# A nanobody against an MmcQ/YjbR family DNA-binding protein

How does a binder cover nonpolar side chains while also satisfying the polar groups among them? This site, on an MmcQ/YjbR family DNA-binding protein from Bacteroidota, brings an aromatic ring, a short helical face, charged side chains and accessible backbone close together.

Target sequence: MNIEQIRAYCLSKKGTSESFPFDESTLVFKVLNKMFLLAPLSLWDKGEATITLKCDPDYTMELRATYQSIYAGPYVSNKHWNTICIYKGELKPEFIKDLIDHSYNMVVKGMTKKMQEQLKNISNF

Starting nanobody: QLQLVESGGGLVQAGGSMRLSCAASRNIIDWIWGWHRQAPGKQRELVAKIIGDYIDYADSVKGRFTISRDNTKNTVYLQMNSLKVEDTAVYYCAARDTRGGEVYWGQGTQVTVSS

Predicted complex (target, then binder):
Amino acid sequence: MNIEQIRAYCLSKKGTSESFPFDESTLVFKVLNKMFLLAPLSLWDKGEATITLKCDPDYTMELRATYQSIYAGPYVSNKHWNTICIYKGELKPEFIKDLIDHSYNMVVKGMTKKMQEQLKNISNF
Amino acid sequence: QLQLVESGGGLVQAGGSMRLSCAASRNIIDWIWGWHRQAPGKQRELVAKIIGDYIDYADSVKGRFTISRDNTKNTVYLQMNSLKVEDTAVYYCAARDTRGGEVYWGQGTQVTVSS
Repeated sequence: MNIEQIRAYCLSKKGTSESFPFDESTLVFKVLNKMFLLAPLSLWDKGEATITLKCDPDYTMELRATYQSIYAGPYVSNKHWNTICIYKGELKPEFIKDLIDHSYNMVVKGMTKKMQEQLKNISNF
Repeated sequence: QLQLVESGGGLVQAGGSMRLSCAASRNIIDWIWGWHRQAPGKQRELVAKIIGDYIDYADSVKGRFTISRDNTKNTVYLQMNSLKVEDTAVYYCAARDTRGGEVYWGQGTQVTVSS
């Protein structure tokens, strides 16, 4: 799975946008201005593709125990954020998409009811 | 300001084909593009969306409609094959910046499919 496929999948979801809020090379996808995926593009350029995703704490523990390519995110809460080493080839594209969906949904669940209603009313475009 | 201009609509018999075009007034090659439609008495619905190489279709049009983009012309197309009477609608082109902001809409073009 390449960075353009990740980008397109993230942007296909309601209320999403892309930006570089921390530095010139860390691509961040947000839903209603809240982060759900980080991609350090400098690592992608080196063939060391990773993404960092929000995850339920119990599921996080299961994922790290099951997959060698999944570990704590270095710049965020290590109980809620996993780094996925896409370049190792352990995870299939469809499972990576499932983890992206999980992250998006976790971020949305953490929103206020007002923000959730705002998101519900946004065009699916 | 960005303007989107649809063209190619009209009257066609069921089973026929038609191609819609949407031209942008400036370069928005990296944006999200889509086609929506609104039938009489119905809500506007997404028909097709293109983000880079990613394409998504409404279930009702899969296998019959094809969205494509010509980056050199800032133009997106909707090829509509095997048209049905229920495809009758005003078709709208839409685009938005991936970095946020509002959706831009074209004026709409009428497609009428007769039996």

Numbering is sequential along each chain and follows no antibody scheme. The target's helix presents Arg7, Ala8, Leu11 and Ser12, a strand presents Thr16 to Glu18, and the chain ends in a tail carrying Asn124 and Phe125. The nanobody meets these with its three binding loops (CDR1, CDR2 and CDR3) and the adjoining framework.

All complexes here are computed models, and the binding outcomes are predicted from them rather than measured. Each trial mutates the current lead, initially the starting nanobody, and is compared with it.

## The rim and the pocket around the target's Phe125

Trial 1 makes Asp30Glu in CDR1, and predicted binding is essentially unchanged. Asp30 has no consistent contact with the target, and the longer glutamate only grazes the target's Arg7. Keeping the same charge at the rim apparently alters little, and the mutation is not kept.

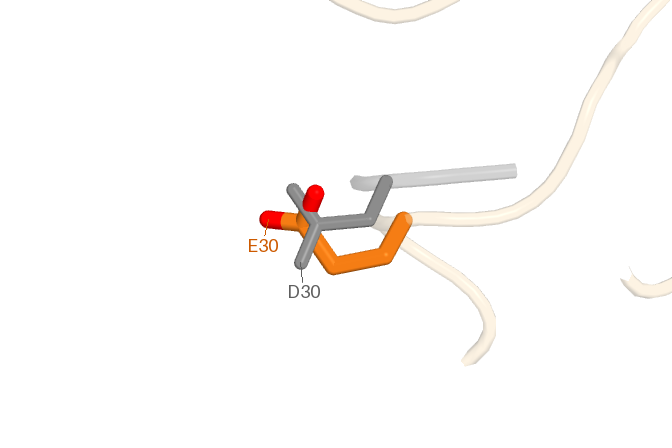
Asp30Glu, with the old side chain in gray and the new in orange; target residues, blue in close-ups, are too distant to be drawn here. In every panel, a dashed line is a polar contact in that particular model; the text goes by what most predictions agree on, which may be fewer bonds.

In trial 2, Val103Ile in CDR3 has a neutral predicted effect. Both branched, nonpolar side chains rest against the target's Phe125, so the extra carbon seems tolerated without adding much. Val103 stays in the current lead.

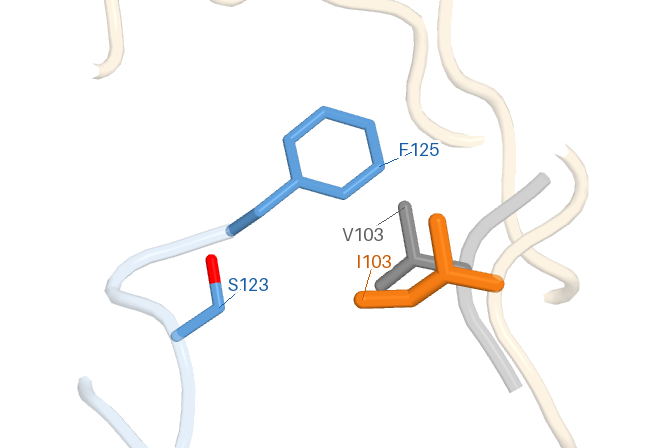
Val103Ile beside the target's Ser123 and Phe125.

Trial 3 pairs Ile32Phe in CDR1 with Arg96Val in CDR3 and is predicted to impair binding severely. Both original residues lie against the target's Phe125, and Arg96 also hydrogen-bonds to the target backbone at Leu11, Thr16 and Phe125. The variant cannot be placed reliably on the target. Valine's side chain cannot make those bonds and phenylalanine may crowd the pocket, but the two effects cannot be separated. Both mutations are dropped.

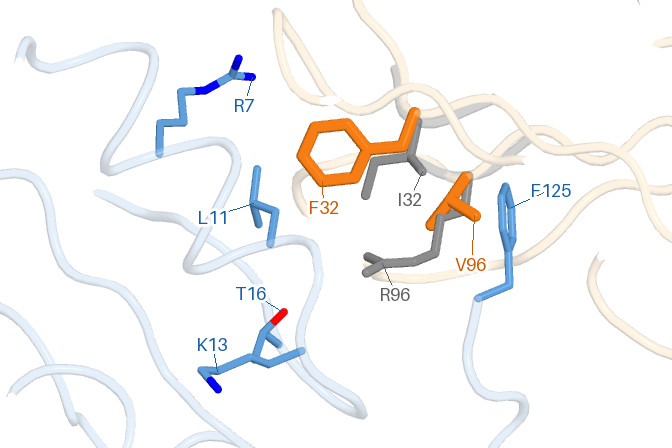
Ile32Phe and Arg96Val laid onto the earlier design's pose, with the target's Arg7, Leu11, Lys13, Thr16 and Phe125.

## The helical face and the pocket walls

Trial 4 makes Ile51Leu in CDR2, and the predicted effect is negative. Isoleucine covers Ala8, Leu11 and Ser12 of the target helix, whereas leucine shifts to its Arg7 and Ala8. The nanobody's Lys49 also loses its hydrogen bond to the target's Ser12 backbone and its packing with the target's Phe125. The two side chains are isomers, so the branch point probably matters here. Ile51 is retained.

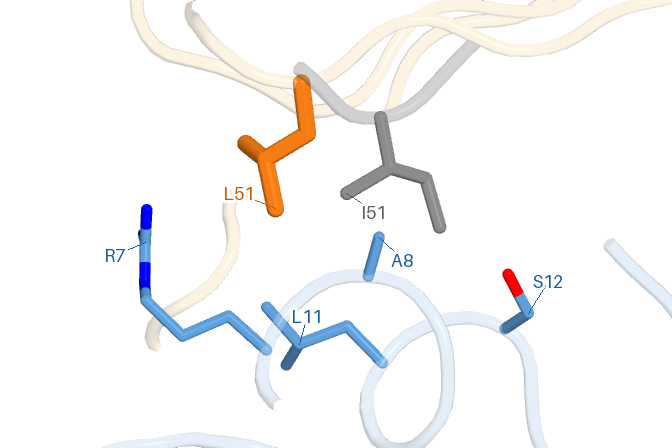
Ile51Leu with the target's Arg7, Ala8, Leu11 and Ser12.

Ile32Pro, in trial 5, is predicted to improve binding. Isoleucine packs against the target's Phe125, while proline only brushes that ring and the target's Leu11. Elsewhere, the nanobody's Asp30 gains a backbone hydrogen bond to the target's Arg7, and its Arg99 settles against the target's Glu18. Proline restricts the backbone and may hold CDR1 in a more suitable shape. This variant becomes the current lead.

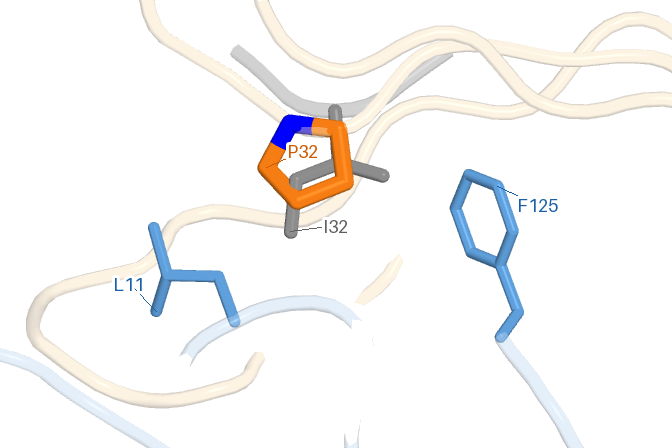
Ile32Pro with the target's Leu11 and Phe125.

Trial 6 combines Trp33Met in CDR1 with Val103Ile, and the predicted effect is positive. Position 33 skims the target's Phe125 before and after, and position 103 stays packed against it, so the contacts do not explain the gain. The neutral result for Val103Ile in trial 2 hints at a role for methionine, but that trial lacked Pro32. Both mutations are carried forward.

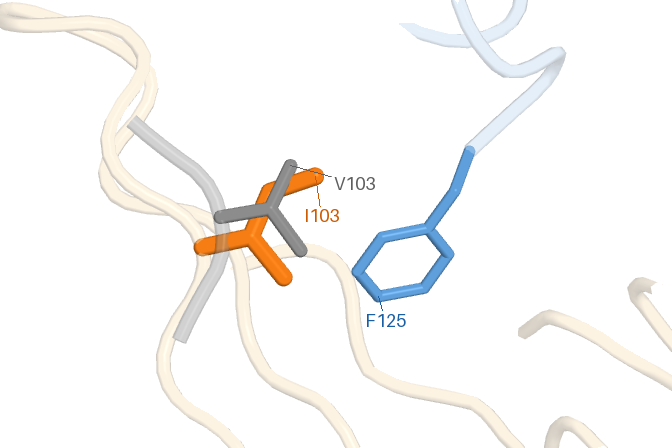
Val103Ile next to the target's Phe125.

Trial 7 introduces Gly34Ala in CDR1 and Ile103Asn in CDR3, with a strongly negative predicted effect. Alanine presses on the target's Phe125, which glycine hardly reaches, and asparagine trades packing on that ring for hydrogen bonds to the target's Ser123. Despite some new contacts elsewhere, the nanobody's His36 leaves the ring and its Lys49 loses its bonds to the target backbone at Ser12 and Asn124. Either mutation could disturb the pocket, and neither is kept.

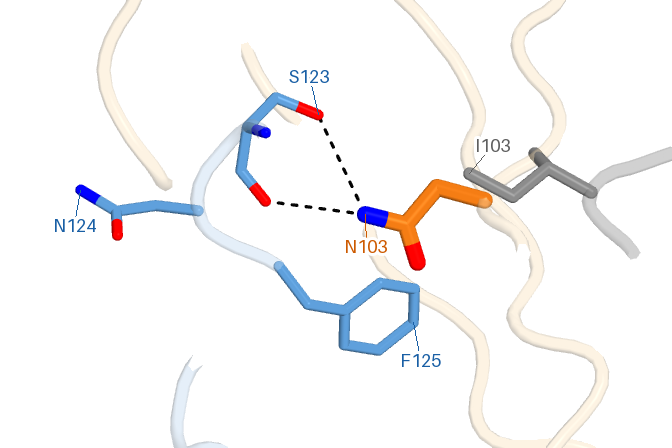
Ile103Asn with the target's Ser123, Asn124 and Phe125.

In trial 8, Gly34Ser alone is predicted to impair binding greatly. Serine packs against the target's Phe125, but the nanobody's Arg96 loses its bond to that residue's backbone, and its Lys49 switches from the target's Asn124 backbone to that of Phe125. Even a small side chain seems to displace the tail from the space that glycine leaves open. Gly34 stays.

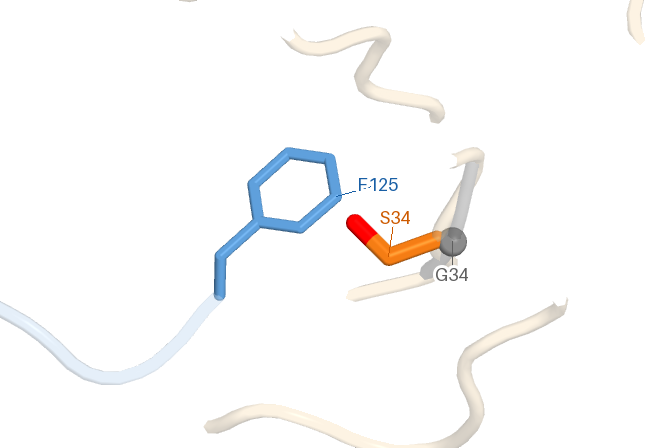
Gly34Ser beside the target's Phe125.

Trial 9 makes Pro32Leu, and the predicted effect is large and negative. Leucine turns a glancing contact with the target's Phe125 into full packing. Although other contacts form, the nanobody's Lys49 and Arg96 lose their bonds to the target backbone at Asn124 and Thr16, respectively, and its Ile51 leaves the target's Ser12. Added bulk or lost loop rigidity may shift the whole fit, so Pro32 remains.

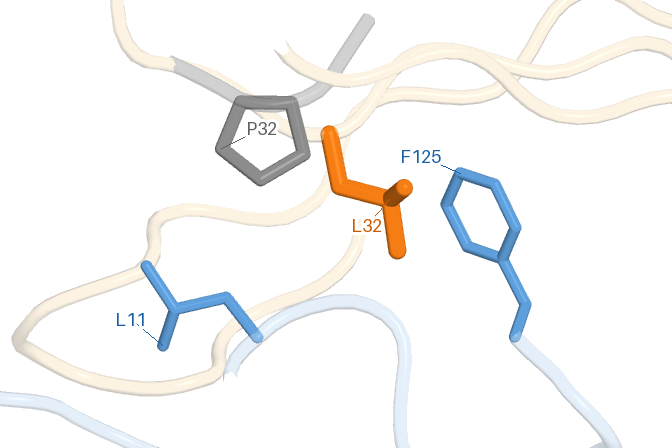
Pro32Leu with the target's Leu11 and Phe125.

Trial 10 joins Pro32Ile to Lys49Leu in CDR2, a pair predicted to impair binding severely. Isoleucine again packs against the target's Phe125. Leucine only grazes that ring and cannot replace lysine's hydrogen bonds to the target's Ser12 and Asn124. The nanobody's Asp30 loses its bond to the target's Arg7, and its Ile51 and Tyr54 lift off the target's Ser12. Undoing trial 5 plausibly contributes, but this trial cannot apportion the loss. Neither mutation is adopted.

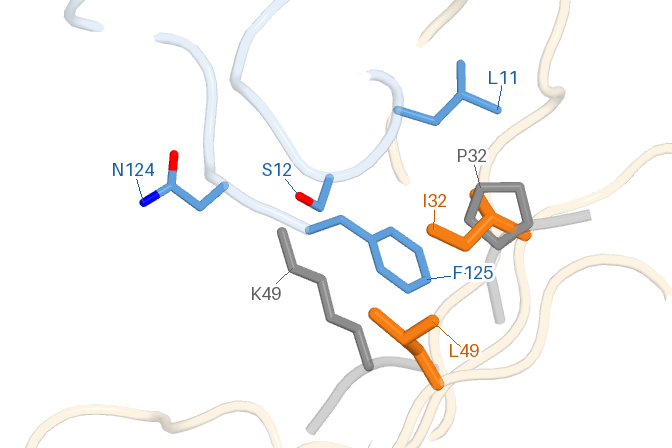
Pro32Ile and Lys49Leu with the target's Leu11, Ser12, Asn124 and Phe125.

For Trp31Tyr in CDR1, trial 11, the predicted effect is positive. Neither aromatic side chain makes a lasting contact with the target, so the contacts offer no explanation, although an indirect effect on loop shape is possible. Tyr31 joins the current lead.

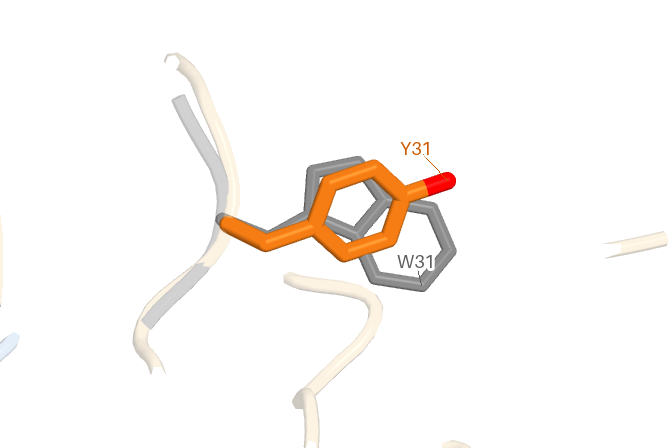
Trp31Tyr, with no target residue near enough to be drawn.

## Where the target's tail, helix and strand meet

Trial 12 makes Ala94Phe and Arg96Ile in CDR3 and is predicted to impair binding greatly. In the current lead both positions touch the target's Phe125, with arginine also bonding to the target backbone. The variant has no dependable modeled pose. Phenylalanine may occupy space that the target's ring needs, and isoleucine's side chain cannot donate hydrogen bonds. Either could be responsible, and both are set aside.

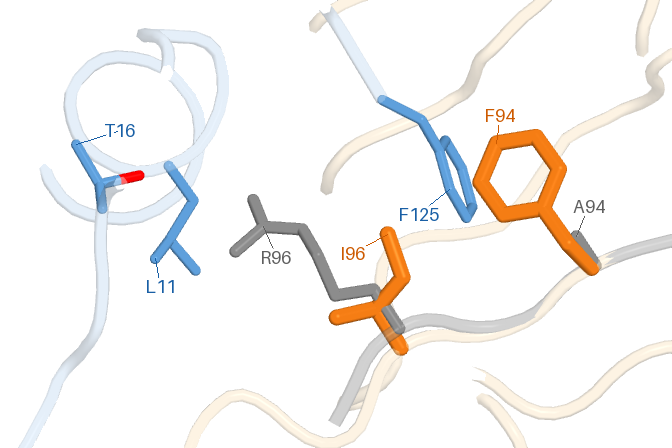
Ala94Phe and Arg96Ile laid onto the earlier design's pose, with the target's Leu11, Thr16 and Phe125.

Gly34Val, in trial 13, has a strongly negative predicted effect. Valine meets the target's Phe125 more fully than glycine does, but the nanobody's framework residues His36 and Leu46 lose the ring, and its Lys49 loses the bond to the target's Asn124. That bond also disappears in the alanine and serine variants, which suggests that a side chain here pushes the tail out of place. Glycine is retained.

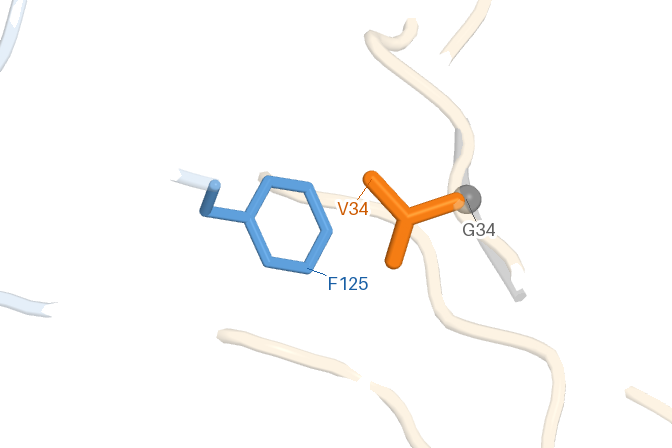
Gly34Val beside the target's Phe125.

Trial 14 makes Arg96Tyr alone, which is predicted to impair binding severely. No trustworthy pose emerges, and here the loss belongs to position 96. Arginine's flat guanidinium group donates hydrogen bonds in several directions, linking the target backbone at Leu11, Thr16 and Phe125. A rigid ring with a single hydroxyl probably cannot bridge helix, strand and tail in this way. Arg96 stays.

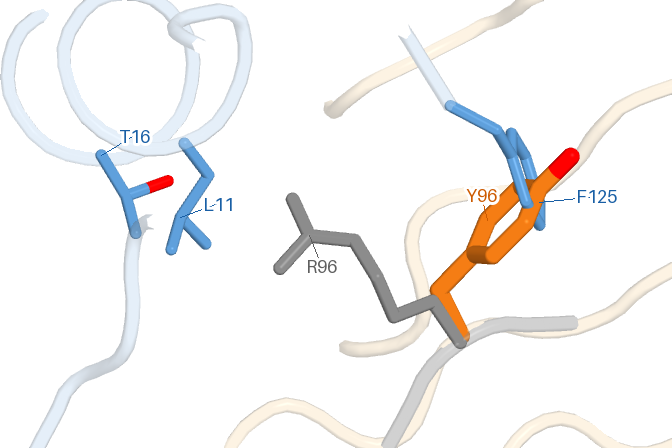
Arg96Tyr laid onto the earlier design's pose, with the target's Leu11, Thr16 and Phe125.

In trial 15, Asp30Asn and Arg96Lys together have a negative predicted effect. Asparagine removes a like charge near the target's Glu4 but loses the backbone hydrogen bond to the target's Arg7. Lysine keeps the bonds to the target's Leu11 and Thr16 and still packs against its Phe125, yet no longer bonds to that residue's backbone. The nanobody's His36 and Leu46 also lose the ring. Lysine looks like a partial substitute for arginine, though neither mutation is isolated. The current lead stands.

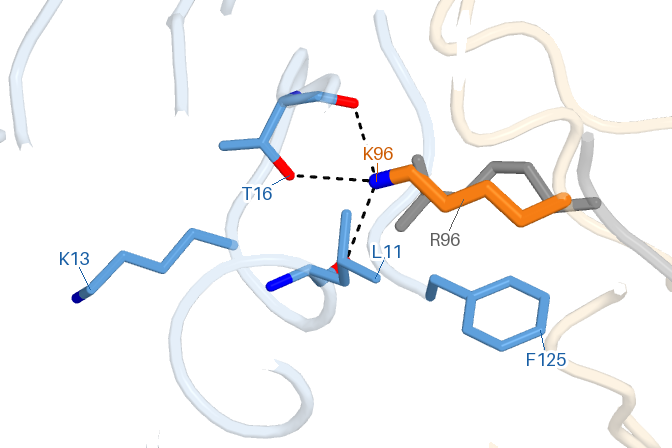
Arg96Lys with the target's Leu11, Lys13, Thr16 and Phe125.

Trial 16 combines Lys49Thr with Thr98Gln in CDR3, and the predicted effect is strongly negative. In the current lead, Lys49 links the target's helix and tail, while Thr98 lies against the target's Leu11 and Glu18 and bonds to Glu18 through both backbone and side chain. The variant's placement is too uncertain to interpret. Threonine may be too short at position 49, or glutamine too long at 98. Both are discarded.

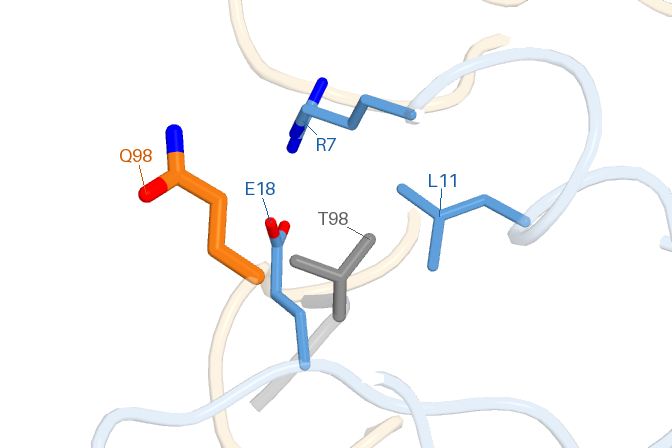
Thr98Gln laid onto the earlier design's pose, with the target's Arg7, Leu11 and Glu18.

Tyr54Gln in CDR2 and Arg96Trp, in trial 17, are predicted to impair binding greatly. They replace the tyrosine resting on the target's Ser12 and the arginine bridging its backbone, and no reliable complex results. Trial 14 suggests that an aromatic residue at 96 could be enough to cause this, so glutamine's effect remains unknown. Neither is kept.

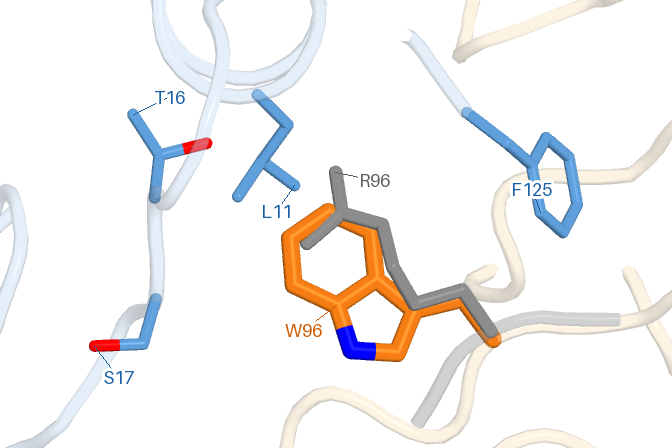
Arg96Trp laid onto the earlier design's pose, with the target's Leu11, Thr16, Ser17 and Phe125.

Trial 18 makes Asp30Gly and Thr98Pro, leaving predicted binding about the same. Glycine keeps the backbone bond to the target's Arg7 and removes the like charge near its Glu4. Proline loses threonine's side-chain bond to the target's Glu18, but preserves the backbone bond and the packing on the target's Leu11 and Glu18. Backbone contacts may matter most at these positions, or a gain and a loss may cancel. The current lead is unchanged.

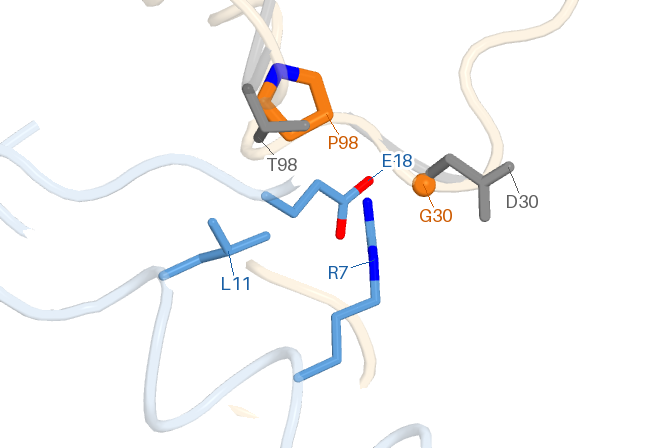
Asp30Gly and Thr98Pro with the target's Arg7, Leu11 and Glu18.

In trial 19, Lys49Leu alone is predicted to impair binding. Leucine still packs against the target's Phe125, but the hydrogen bonds to the target backbone at Ser12 and Asn124 are gone, which points to lysine's amino group as the useful feature. The loss is smaller than in trial 10, consistent with Pro32Ile adding a cost there. Lys49 is retained.

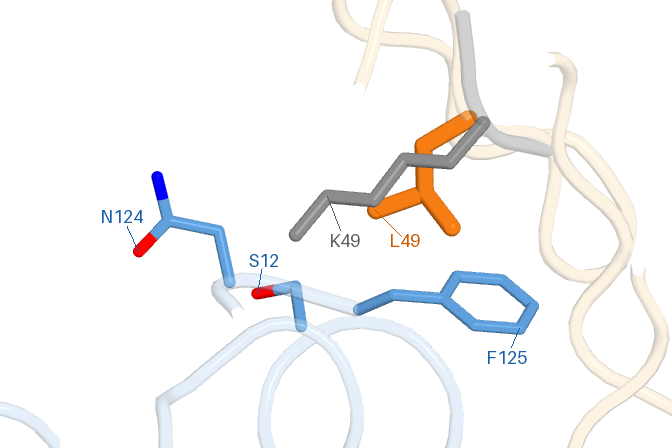
Lys49Leu with the target's Ser12, Asn124 and Phe125.

## The interface as a whole

The best design of the series is the trial 11 variant, carrying Trp31Tyr, Ile32Pro, Trp33Met and Val103Ile. It is predicted to bind far better than the starting nanobody, and its interface is modeled with confidence.

Final sequence: QLQLVESGGGLVQAGGSMRLSCAASRNIIDYPMGWHRQAPGKQRELVAKIIGDYIDYADSVKGRFTISRDNTKNTVYLQMNSLKVEDTAVYYCAARDTRGGEIYWGQGTQVTVSS

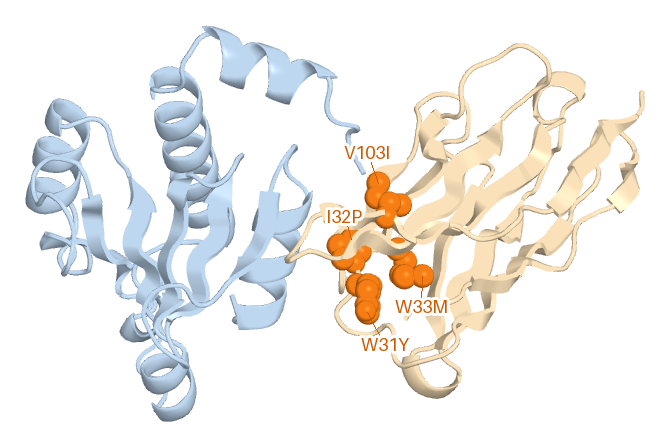
The whole final complex, with the target in pale blue, the nanobody in pale orange and the side chains that differ from the start as orange spheres.

The predictions favor a pocket that surrounds the target's Phe125 without crowding it. The nanobody's His36, Leu46, Ala94 and a nonpolar residue at 103 line this pocket, while Gly34 and Pro32 appear to leave room for the ring. Tyr31 is also favored, as is Met33 together with Ile103, for reasons the contacts do not reveal.

Around the pocket, the predictions favor long, positively charged hydrogen-bond donors: arginine at 96 to reach the target backbone at Leu11, Thr16 and Phe125, and lysine at 49 to reach it at Ser12 and Asn124. The nanobody's Ile51 and Tyr54 cover the helix, and a compact residue at 98 pairs with the backbone of the target's Glu18. Position 30 appears more tolerant.

The changes to avoid are a side chain at 34, a bulkier residue than proline at 32, leucine at 51, and replacement of Lys49 or Arg96. In these models, extra packing against the target's Phe125 does not make up for disturbing the hydrogen bonds to the target backbone around it.